Client: The target is a DUF3805 domain-containing protein from uncultured Sulfurovum sp.

Target sequence: MNKYYLVDNLYTISIAGEWEKAEDERFKIYTSNEEERMIFSASNYEGEGKKPSINEIENVVDDMFAGFDERYESCNDKEVSSSYIYQGFKNGEDYEYYLFTVIDTVDGNHLLVALHLMDGLCDYNGTRKALLVDVMESIRVLS

Starting minibinder: MRRPRYIARVRIRITHPSPSGGTVTITGYFYVEGRSEREARRRVERLRNSRLLRAQIDVAELELKNLSEER

Co-folded model of the target and the binder:
């Protein structure tokens, strides 16, 4: 049921269901049979040389969300755990879900990883959050 | 897939105060999707103009037509 994907020769992820990777490798985009799109982004985090805490990441994430499209509104309370920050948004029947986490690469860099689910299905019973959490938990850095 | 999809790949730099008193900097690529090229460009511009976010957008917007280009 799950398929494994190699990202930038740095790490692998596992996504439940049938997803097709975009041909343009500059874009880390996976599209499901239900036309949901999962997008991966990773950014270098340079927080005074130390691994960022989730609270420090929350401040950055809140700033990113403040620039979000005002036509979208929060569809759930922001969830902050020790491992991730999660928030869903909606505009009518259009749903977008974000999960942010931090990973360490083999080079010792700290990456802020964003999992972005566009054109998402409605999050009945937390299934969209569970999908993103499972992908986050599947990340394995190549050694 | 019922409508064309456009994705802009933008280089972004975010500088943010740290709760510990220092400064955090995030640099990398961010992706903005829209149902049209105009929508994608508008979402990039909104991110760039956020009053709470000091983002710098250093790269040209990119167009990607995922499902309209498959068939």
């Amino acid at each position: 049921m799950n398929k494994y994907y190699l990202v930038d020769n740095l790490y692998t992820i596992s996504i439940a269901g049938e997803w097709e990777k975009a041909e343009d490798e500059r874009f880390k985009i996976y599209t499901s049979n239900e036309e949901e799109r999962m997008i991966f982004s990773a950014s270098n985090y340079e927080g005074e040389g130390k691994k960022p805490s989730i609270n420090e990441i929350e401040n950055v994430v809140d700033d990113m969300f403040a620039g979000f499209d005002e036509r979208y509104e929060s569809c759930n309370d922001k969830e902050v755990s020790s491992s991730y920050i999660y928030q869903g948004f909606k505009n009518g029947e259009d749903y977008e879900y974000y999960l942010f986490t931090v990973i360490d690469t083999v080079d010792g860099n700290h990456l802020l990883v964003a999992l972005h689910l566009m054109d998402g299905l409605c999050d009945y019973n937390g299934t969209r959050k569970a999908l993103l959490v499972d992908v986050m938990e599947s990340i394995r850095v190549l050694s | 897939m019922r409508r064309p999809r456009y994705i802009a790949r933008v280089r972004i730099r975010i500088t943010h105060p740290s709760p510990s008193g220092g400064t955090v900097t995030i640099t990398g690529y961010f992706y903005v999707e829209g149902r049209s090229e105009r929508e994608a460009r508008r979402r990039v511009e909104r991110l760039r103009n956020s009053r709470l976010l000091r983002a710098q957008i250093d790269v040209a917007e990119l167009e990607l037509k995922n499902l309209s280009e498959e068939r």

Consultant: All structures and binding effects here are computed predictions, not measurements.

Client: Does Arg35→Tyr + Arg42→Gln make the binder less effective?

Consultant: No, it is predicted to be about equally effective, so the parent sequence stays. Binder Arg35, in a loop, and Arg42, in the helix, form salt bridges with target Asp94 and Asp69, respectively. The variant has no reliable pose, leaving its contacts uncertain.

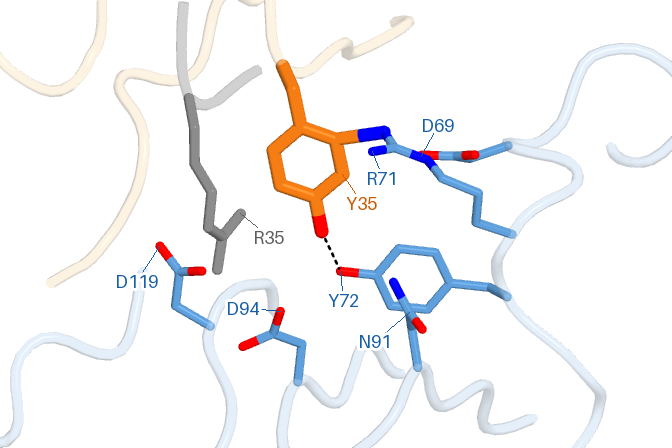
Arg35→Tyr near target Asp94 and Asp119, with the old side chain gray, the new one orange and target residues blue. Dashes in these pictures mark polar contacts in a single prediction; the text goes by what most predictions agree on, which may be fewer bonds.

Client: How does Thr25→Ile + Ser50→Asn alter the interaction?

Consultant: The predicted interaction is enhanced, and this becomes the parent sequence. Binder position 25, in the second strand, keeps its backbone hydrogen bond to target Glu46. In a binder loop, Ser50 only grazes the target, whereas the longer Asn hydrogen-bonds to the backbone of target Ala66. That bond may help, as may isoleucine's preference for strands.

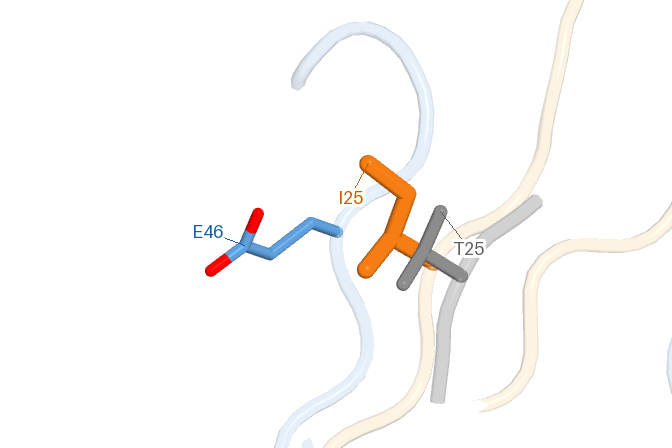
Thr25→Ile beside target Glu46.

Client: Does Arg5→Met + Arg35→Lys help or hurt?

Consultant: Neither, as modelled, so the parent sequence stands. Binder loop position 5 trades a salt bridge with target Asp119 for packing against target Arg37 and Met118. Binder Lys35 pairs with that Asp119 instead of target Asp94, so the changes may offset each other.

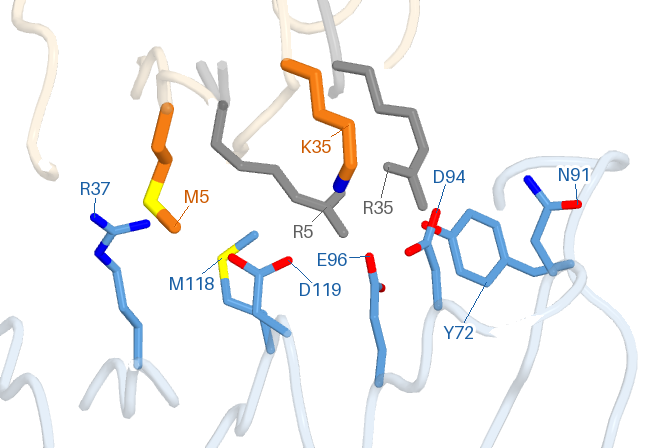
Arg5→Met + Arg35→Lys near target Arg37, Asp94, Met118 and Asp119.

Client: Is the His16→Arg + Glu63→Leu variant a poorer binder than the parent sequence?

Consultant: No, it is a better predicted binder, and both mutations carry forward. In the binder's first strand, Arg16 turns histidine's hydrogen bond with target Asp63 into a salt bridge, keeping contact with target Val60 but not Asn59. In its fourth strand, Leu63 rests against target Arg26, replacing a salt bridge. Either could contribute.

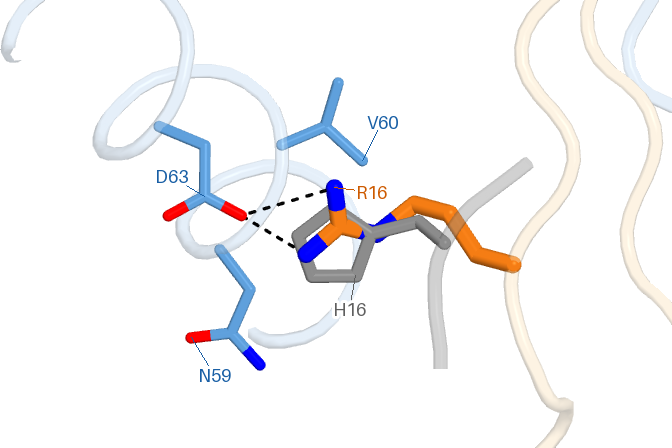
His16→Arg with target Asn59, Val60 and Asp63.

Client: Any binding penalty from Arg2→Phe + Arg71→Leu?

Consultant: Yes, a predicted penalty. Both arginines, at opposite ends of the binder chain, touch target Glu35, and Arg71 forms a salt bridge with it. Neither hydrophobic replacement holds a steady contact, suggesting this acidic spot prefers positive partners.

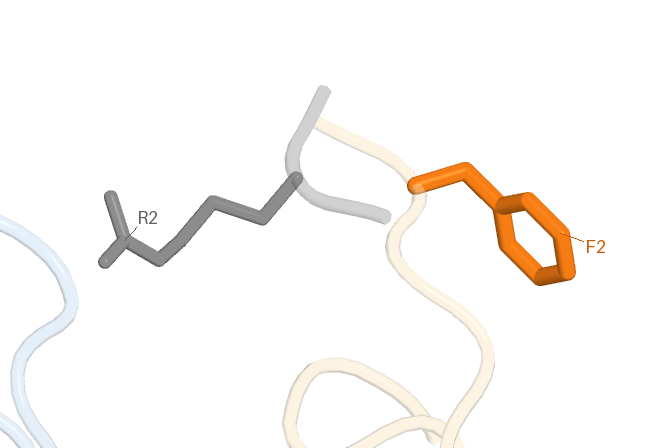
Arg2→Phe, with the old binder laid onto the new pose and no target residue near enough to draw.

Client: Does Gly28→Lys + Glu70→Arg make the binder less effective?

Consultant: Yes, far less effective in the prediction, with no dependable pose. Binder Gly28, in the second strand, lies just against target Ala42 and Ser43, where lysine may not fit. Binder Glu70, in the tail, only brushes the target's Ala22 to Asp24 loop. Crowding is plausible but unconfirmed.

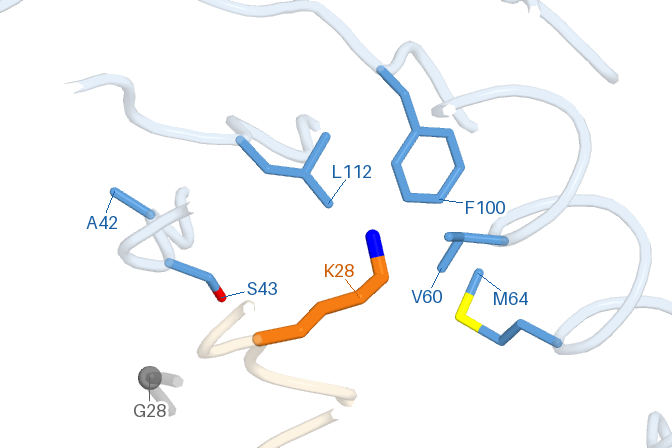
Gly28→Lys laid onto the earlier pose, near target Ala42, Ser43 and Met64.

Client: What does Ile7→Gln + Arg43→Ser do to the interaction?

Consultant: The modelled interaction is diminished. Binder Ile7, in the first strand, sits against target Phe27, Ile29 and Met118; polar glutamine loses Met118 and probably suits this greasy patch less. In the binder's helix, the short Ser43 gives up arginine's hydrogen bond and packing with target Tyr72.

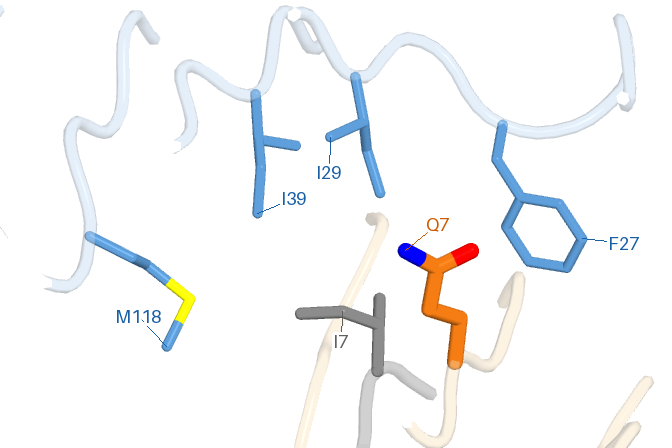
Ile7→Gln among target Phe27, Ile29, Ile39 and Met118.

Client: Does Arg9→Ile + Thr23→Ile help or hurt?

Consultant: It hurts predicted binding badly. On the binder's first strand, Ile9 still touches target Phe27 but cannot make arginine's hydrogen bond to the backbone of target Arg26. On the second, position 23 loses its backbone hydrogen bond to target Glu48. Both losses may matter.

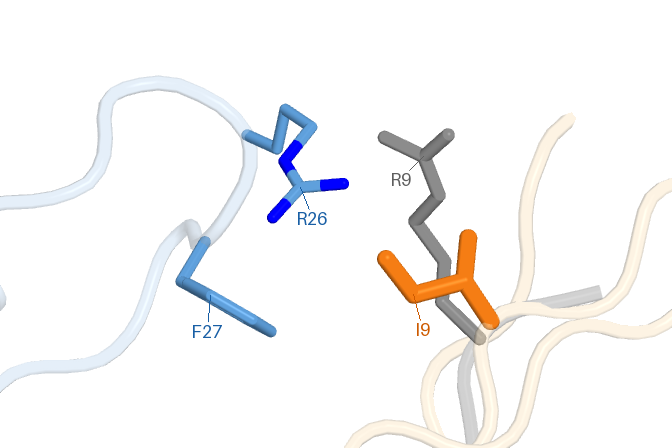
Arg9→Ile beside target Arg26 and Phe27.

Client: Is Tyr31→Val + Arg35→Trp poorer than the parent sequence?

Consultant: Yes, a poorer predicted binder. Binder Tyr31, in the second strand, lies against target Phe27, Ile39 and Ser41 and hydrogen-bonds to the backbone of target Arg26. Valine retains hydrophobic contacts but loses that bond and Ser41. Binder Trp35 removes a positive charge near target Arg71, yet only skims target Tyr72.

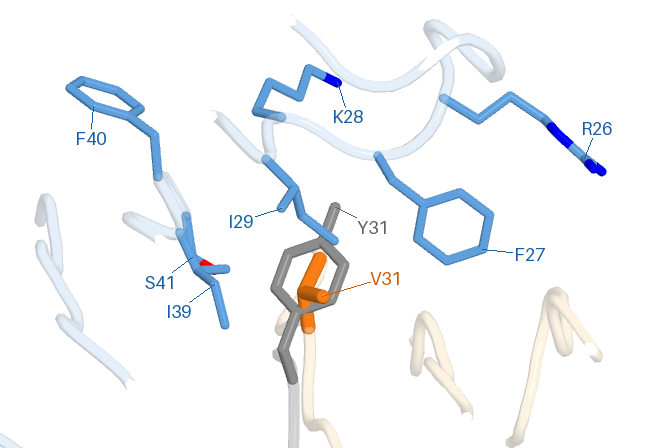
Tyr31→Val near target Arg26, Phe27, Ile29, Ile39 and Ser41.

Client: Is there a penalty for Arg9→Glu + Arg35→Ile?

Consultant: Yes, a large computed penalty. Binder Glu9, like isoleucine there, keeps target Phe27 but loses the bond to the target's Arg26 backbone, while binder Ile35 finds no stable partner. The repeated loss suggests position 9 needs a long hydrogen-bond donor, though neither round isolates it.

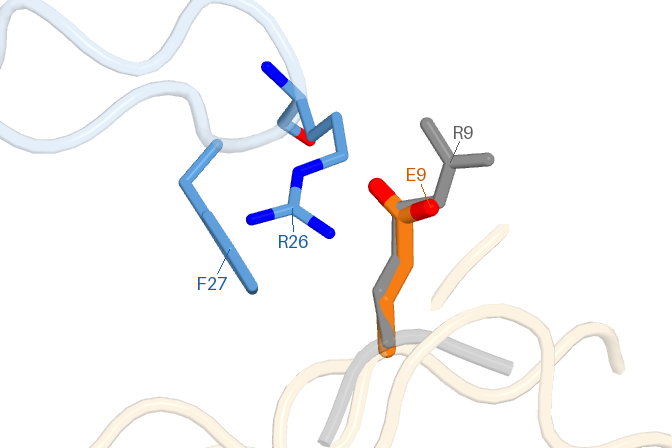
Arg9→Glu beside target Arg26 and Phe27.

Client: Does Ser20→Pro + Glu33→Lys weaken the binder?

Consultant: Yes, it is predicted to bind far less well, and its pose is unreliable. Binder loop residue Ser20 hardly meets target Glu48. Binder Glu33, in the second strand, hydrogen-bonds to target Tyr72 and touches Met118, near the like-charged target Glu96. Lysine might seem suited to that acid, and proline might distort the loop, but the contacts cannot settle the cause.

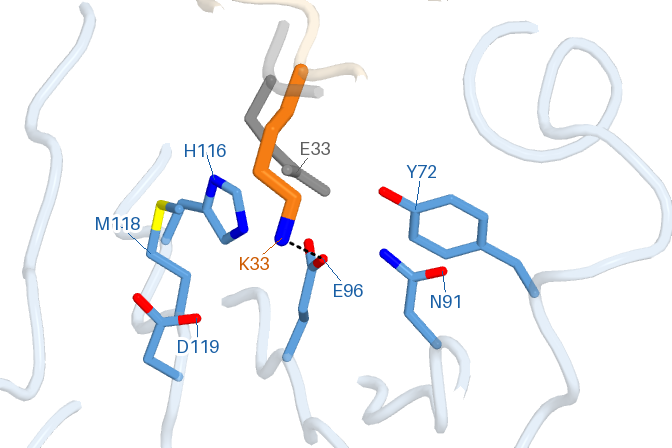
Glu33→Lys near target Tyr72, Glu96 and Met118.

Client: How does Arg3→Ile + Leu53→Asn change the interaction?

Consultant: The predicted interaction is greatly diminished. Binder Arg3 forms a salt bridge with target Asp94, and binder Leu53 leans on Asp63 and Met64 in a target helix. Both loop positions lose steady contact, probably because isoleucine lacks the charge and asparagine the hydrophobic surface.

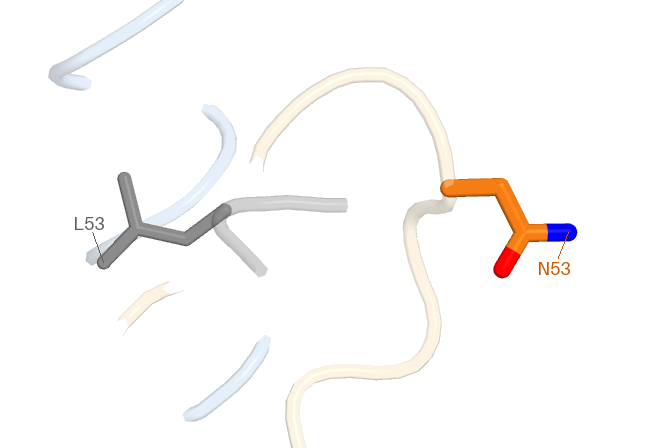
Leu53→Asn, with the old binder laid onto the new pose and no target residue close enough to show.

Client: Does Tyr31→Glu + Arg46→Asn help or hurt?

Consultant: It hurts, by prediction. Binder Glu31 gains a salt bridge with target Lys28 but, like valine, loses the bond to the target's Arg26 backbone; it also leaves target Ile39. In the binder's helix, Arg46 hydrogen-bonds to the backbone of target Gly67 and Phe68, which the shorter asparagine scarcely reaches.

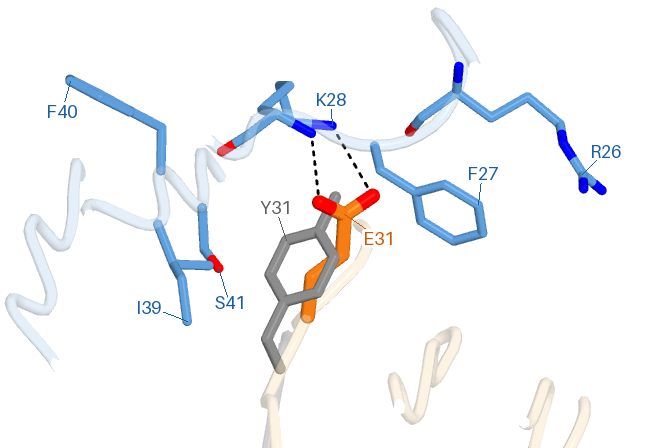
Tyr31→Glu near target Arg26, Phe27, Lys28 and Ile39.

Client: Is Arg46→Tyr + Arg71→Trp a poorer binder than the parent sequence?

Consultant: Yes, far poorer as modelled. Binder Tyr46 lies against target Gly67 and Asp69 without arginine's backbone bonds. Binder Trp71 settles on target Ala22, Ile29 and Thr31, giving up the bridge to target Glu35. The new packing apparently cannot replace those polar links.

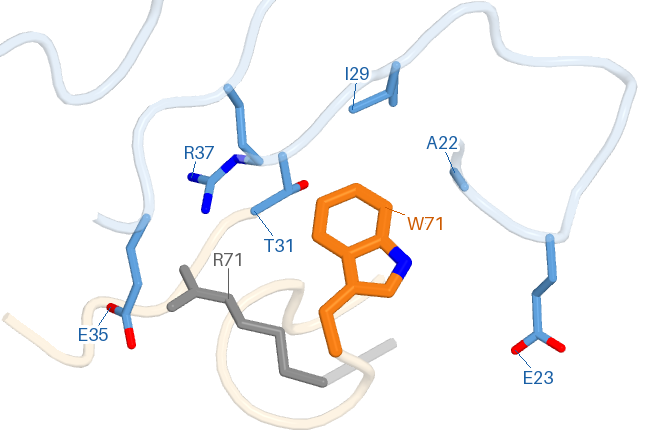
Arg71→Trp near target Ala22, Ile29, Thr31 and Glu35.

Client: Any penalty from Ser20→Ala + Arg71→Lys?

Consultant: Yes, a penalty is predicted. Binder Ala20 loses only a faint contact with target Glu48. Binder Lys71 keeps its charge yet no longer holds target Glu35, hinting that arginine's reach and broad charged tip matter.

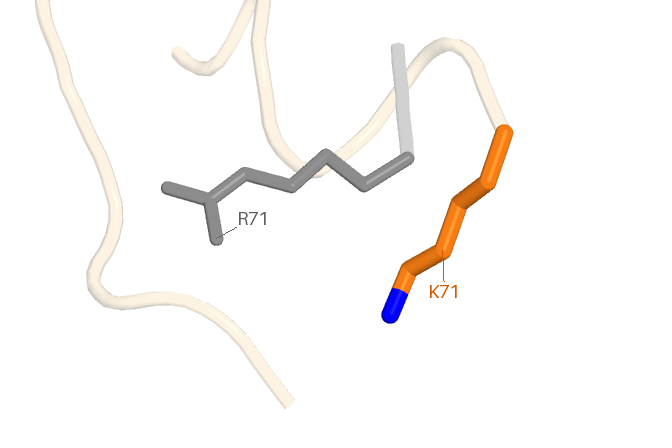
Arg71→Lys, with the old binder laid onto the new pose and no target residue within drawing range.

Client: Does Ile25→Thr + Leu67→Arg make the binder less effective?

Consultant: Yes, far less effective in the model, and the pose moves. Binder Thr25 retains the backbone bond to target Glu46. Binder loop residue Leu67 nestles against target Ile29 and Arg37, whereas arginine makes no lasting contact, perhaps repelled by Arg37. Undoing the earlier mutation at 25 may also cost something.

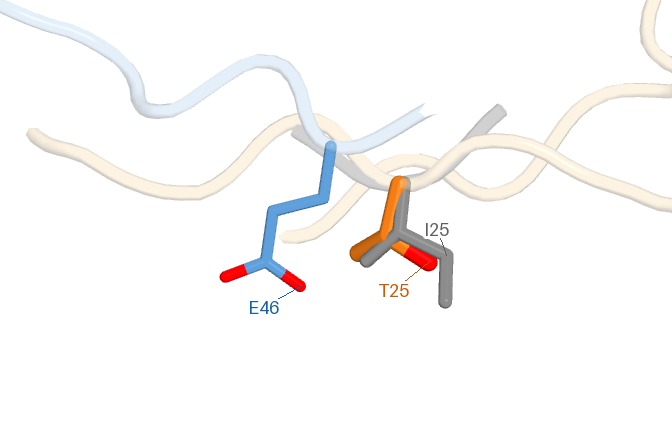
Ile25→Thr beside target Glu46.

Client: How does Ile26→His + Arg71→Gln affect the interaction?

Consultant: The computed interaction is sharply diminished. Binder Ile26, in the second strand, fits against target Tyr45 and Val60. Histidine trades them for target Ser43 and Leu112, hydrogen-bonding to the serine, and may be too polar here. Binder Gln71 also loses target Glu35, so the blame cannot be separated.

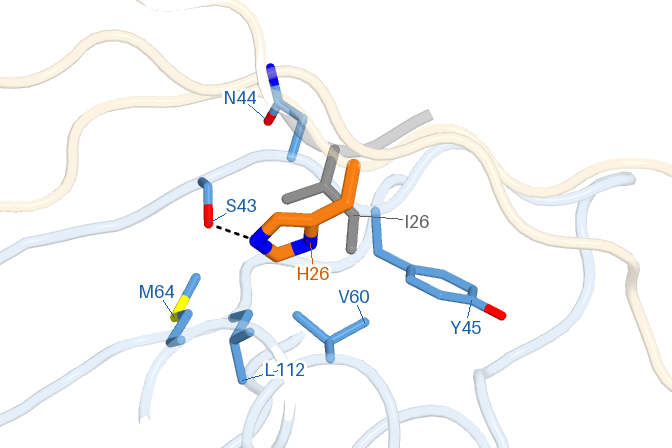
Ile26→His among target Ser43, Tyr45, Val60 and Leu112.

Client: Does Ile12→Val + Glu33→Trp help or hurt?

Consultant: It helps predicted binding, and becomes the parent sequence. Binder position 12, in the first strand, has no steady target contact either way. Binder Trp33 packs against target Glu96 and Met118 and hydrogen-bonds to Glu96. Replacing a repelling charge with a large ring that donates a hydrogen bond plausibly helps, though valine could act through the fold.

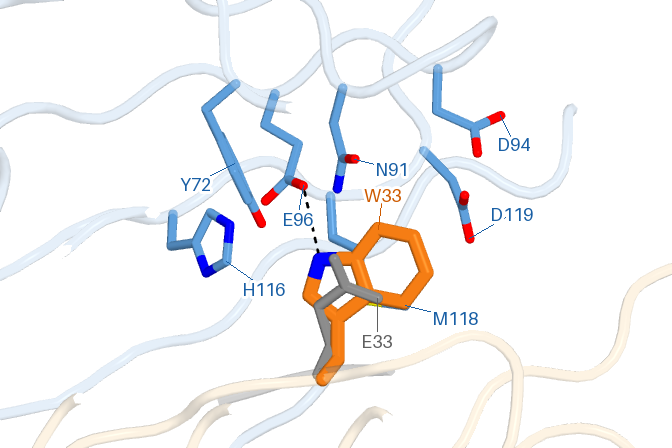
Glu33→Trp near target Tyr72, Glu96 and Met118.

Client: Is Arg16→His + Glu70→Arg poorer than the parent sequence?

Consultant: Yes, a poorer predicted binder. Binder His16 regains target Asn59 but has only a hydrogen bond to target Asp63 in place of the salt bridge. Binder Arg70 gains a bridge to target Glu20. The result fits a preference for arginine at 16, although both variants carrying Arg70 also fare worse.

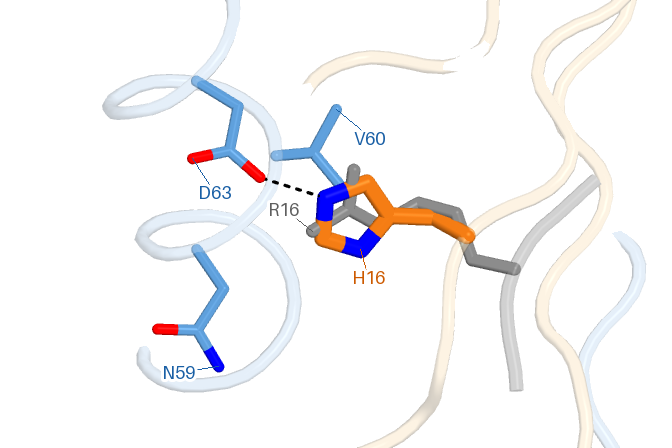
Arg16→His with target Asn59, Val60 and Asp63.

Client: Which design is best overall?

Consultant: The one carrying Ile12→Val + His16→Arg + Thr25→Ile + Glu33→Trp + Ser50→Asn + Glu63→Leu. It is predicted to bind far better than the start, with a confidently modelled interface.

Final sequence: MRRPRYIARVRVRITRPSPSGGTVIITGYFYVWGRSEREARRRVERLRNNRLLRAQIDVAELLLKNLSEER

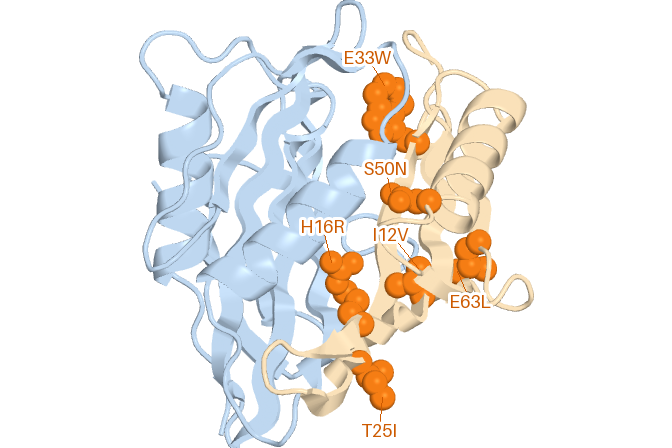
The final complex, with the target pale blue, the binder pale orange and side chains that differ from the start as orange spheres.

Client: What does this target want from a binder?

Consultant: The predictions favor a strand whose backbone pairs with target Asn44 and Glu46 through binder positions 27 and 25, flanked by hydrophobic side chains. Binder Ile26 meets target Tyr45 and Val60, and binder Phe30 and Leu53 meet target Met64. Binder Ile7, Tyr31 and Leu67 together cover target Phe27, Ile29 and Ile39, while binder Trp33 suits target Glu96 and Met118.

Around these, they favor binder arginines: at 16 for target Asp63, at 9 and 46 for target backbone oxygens, and near the chain ends for target Glu35. That last contact passes to binder Arg2 in the final model, although every variant replacing binder Arg71 fares worse.

They argue against polar replacements on the hydrophobic patches, swapping out those arginines and, more tentatively, bulk at binder Gly28. Because the mutations come in pairs, each single-position preference remains an inference.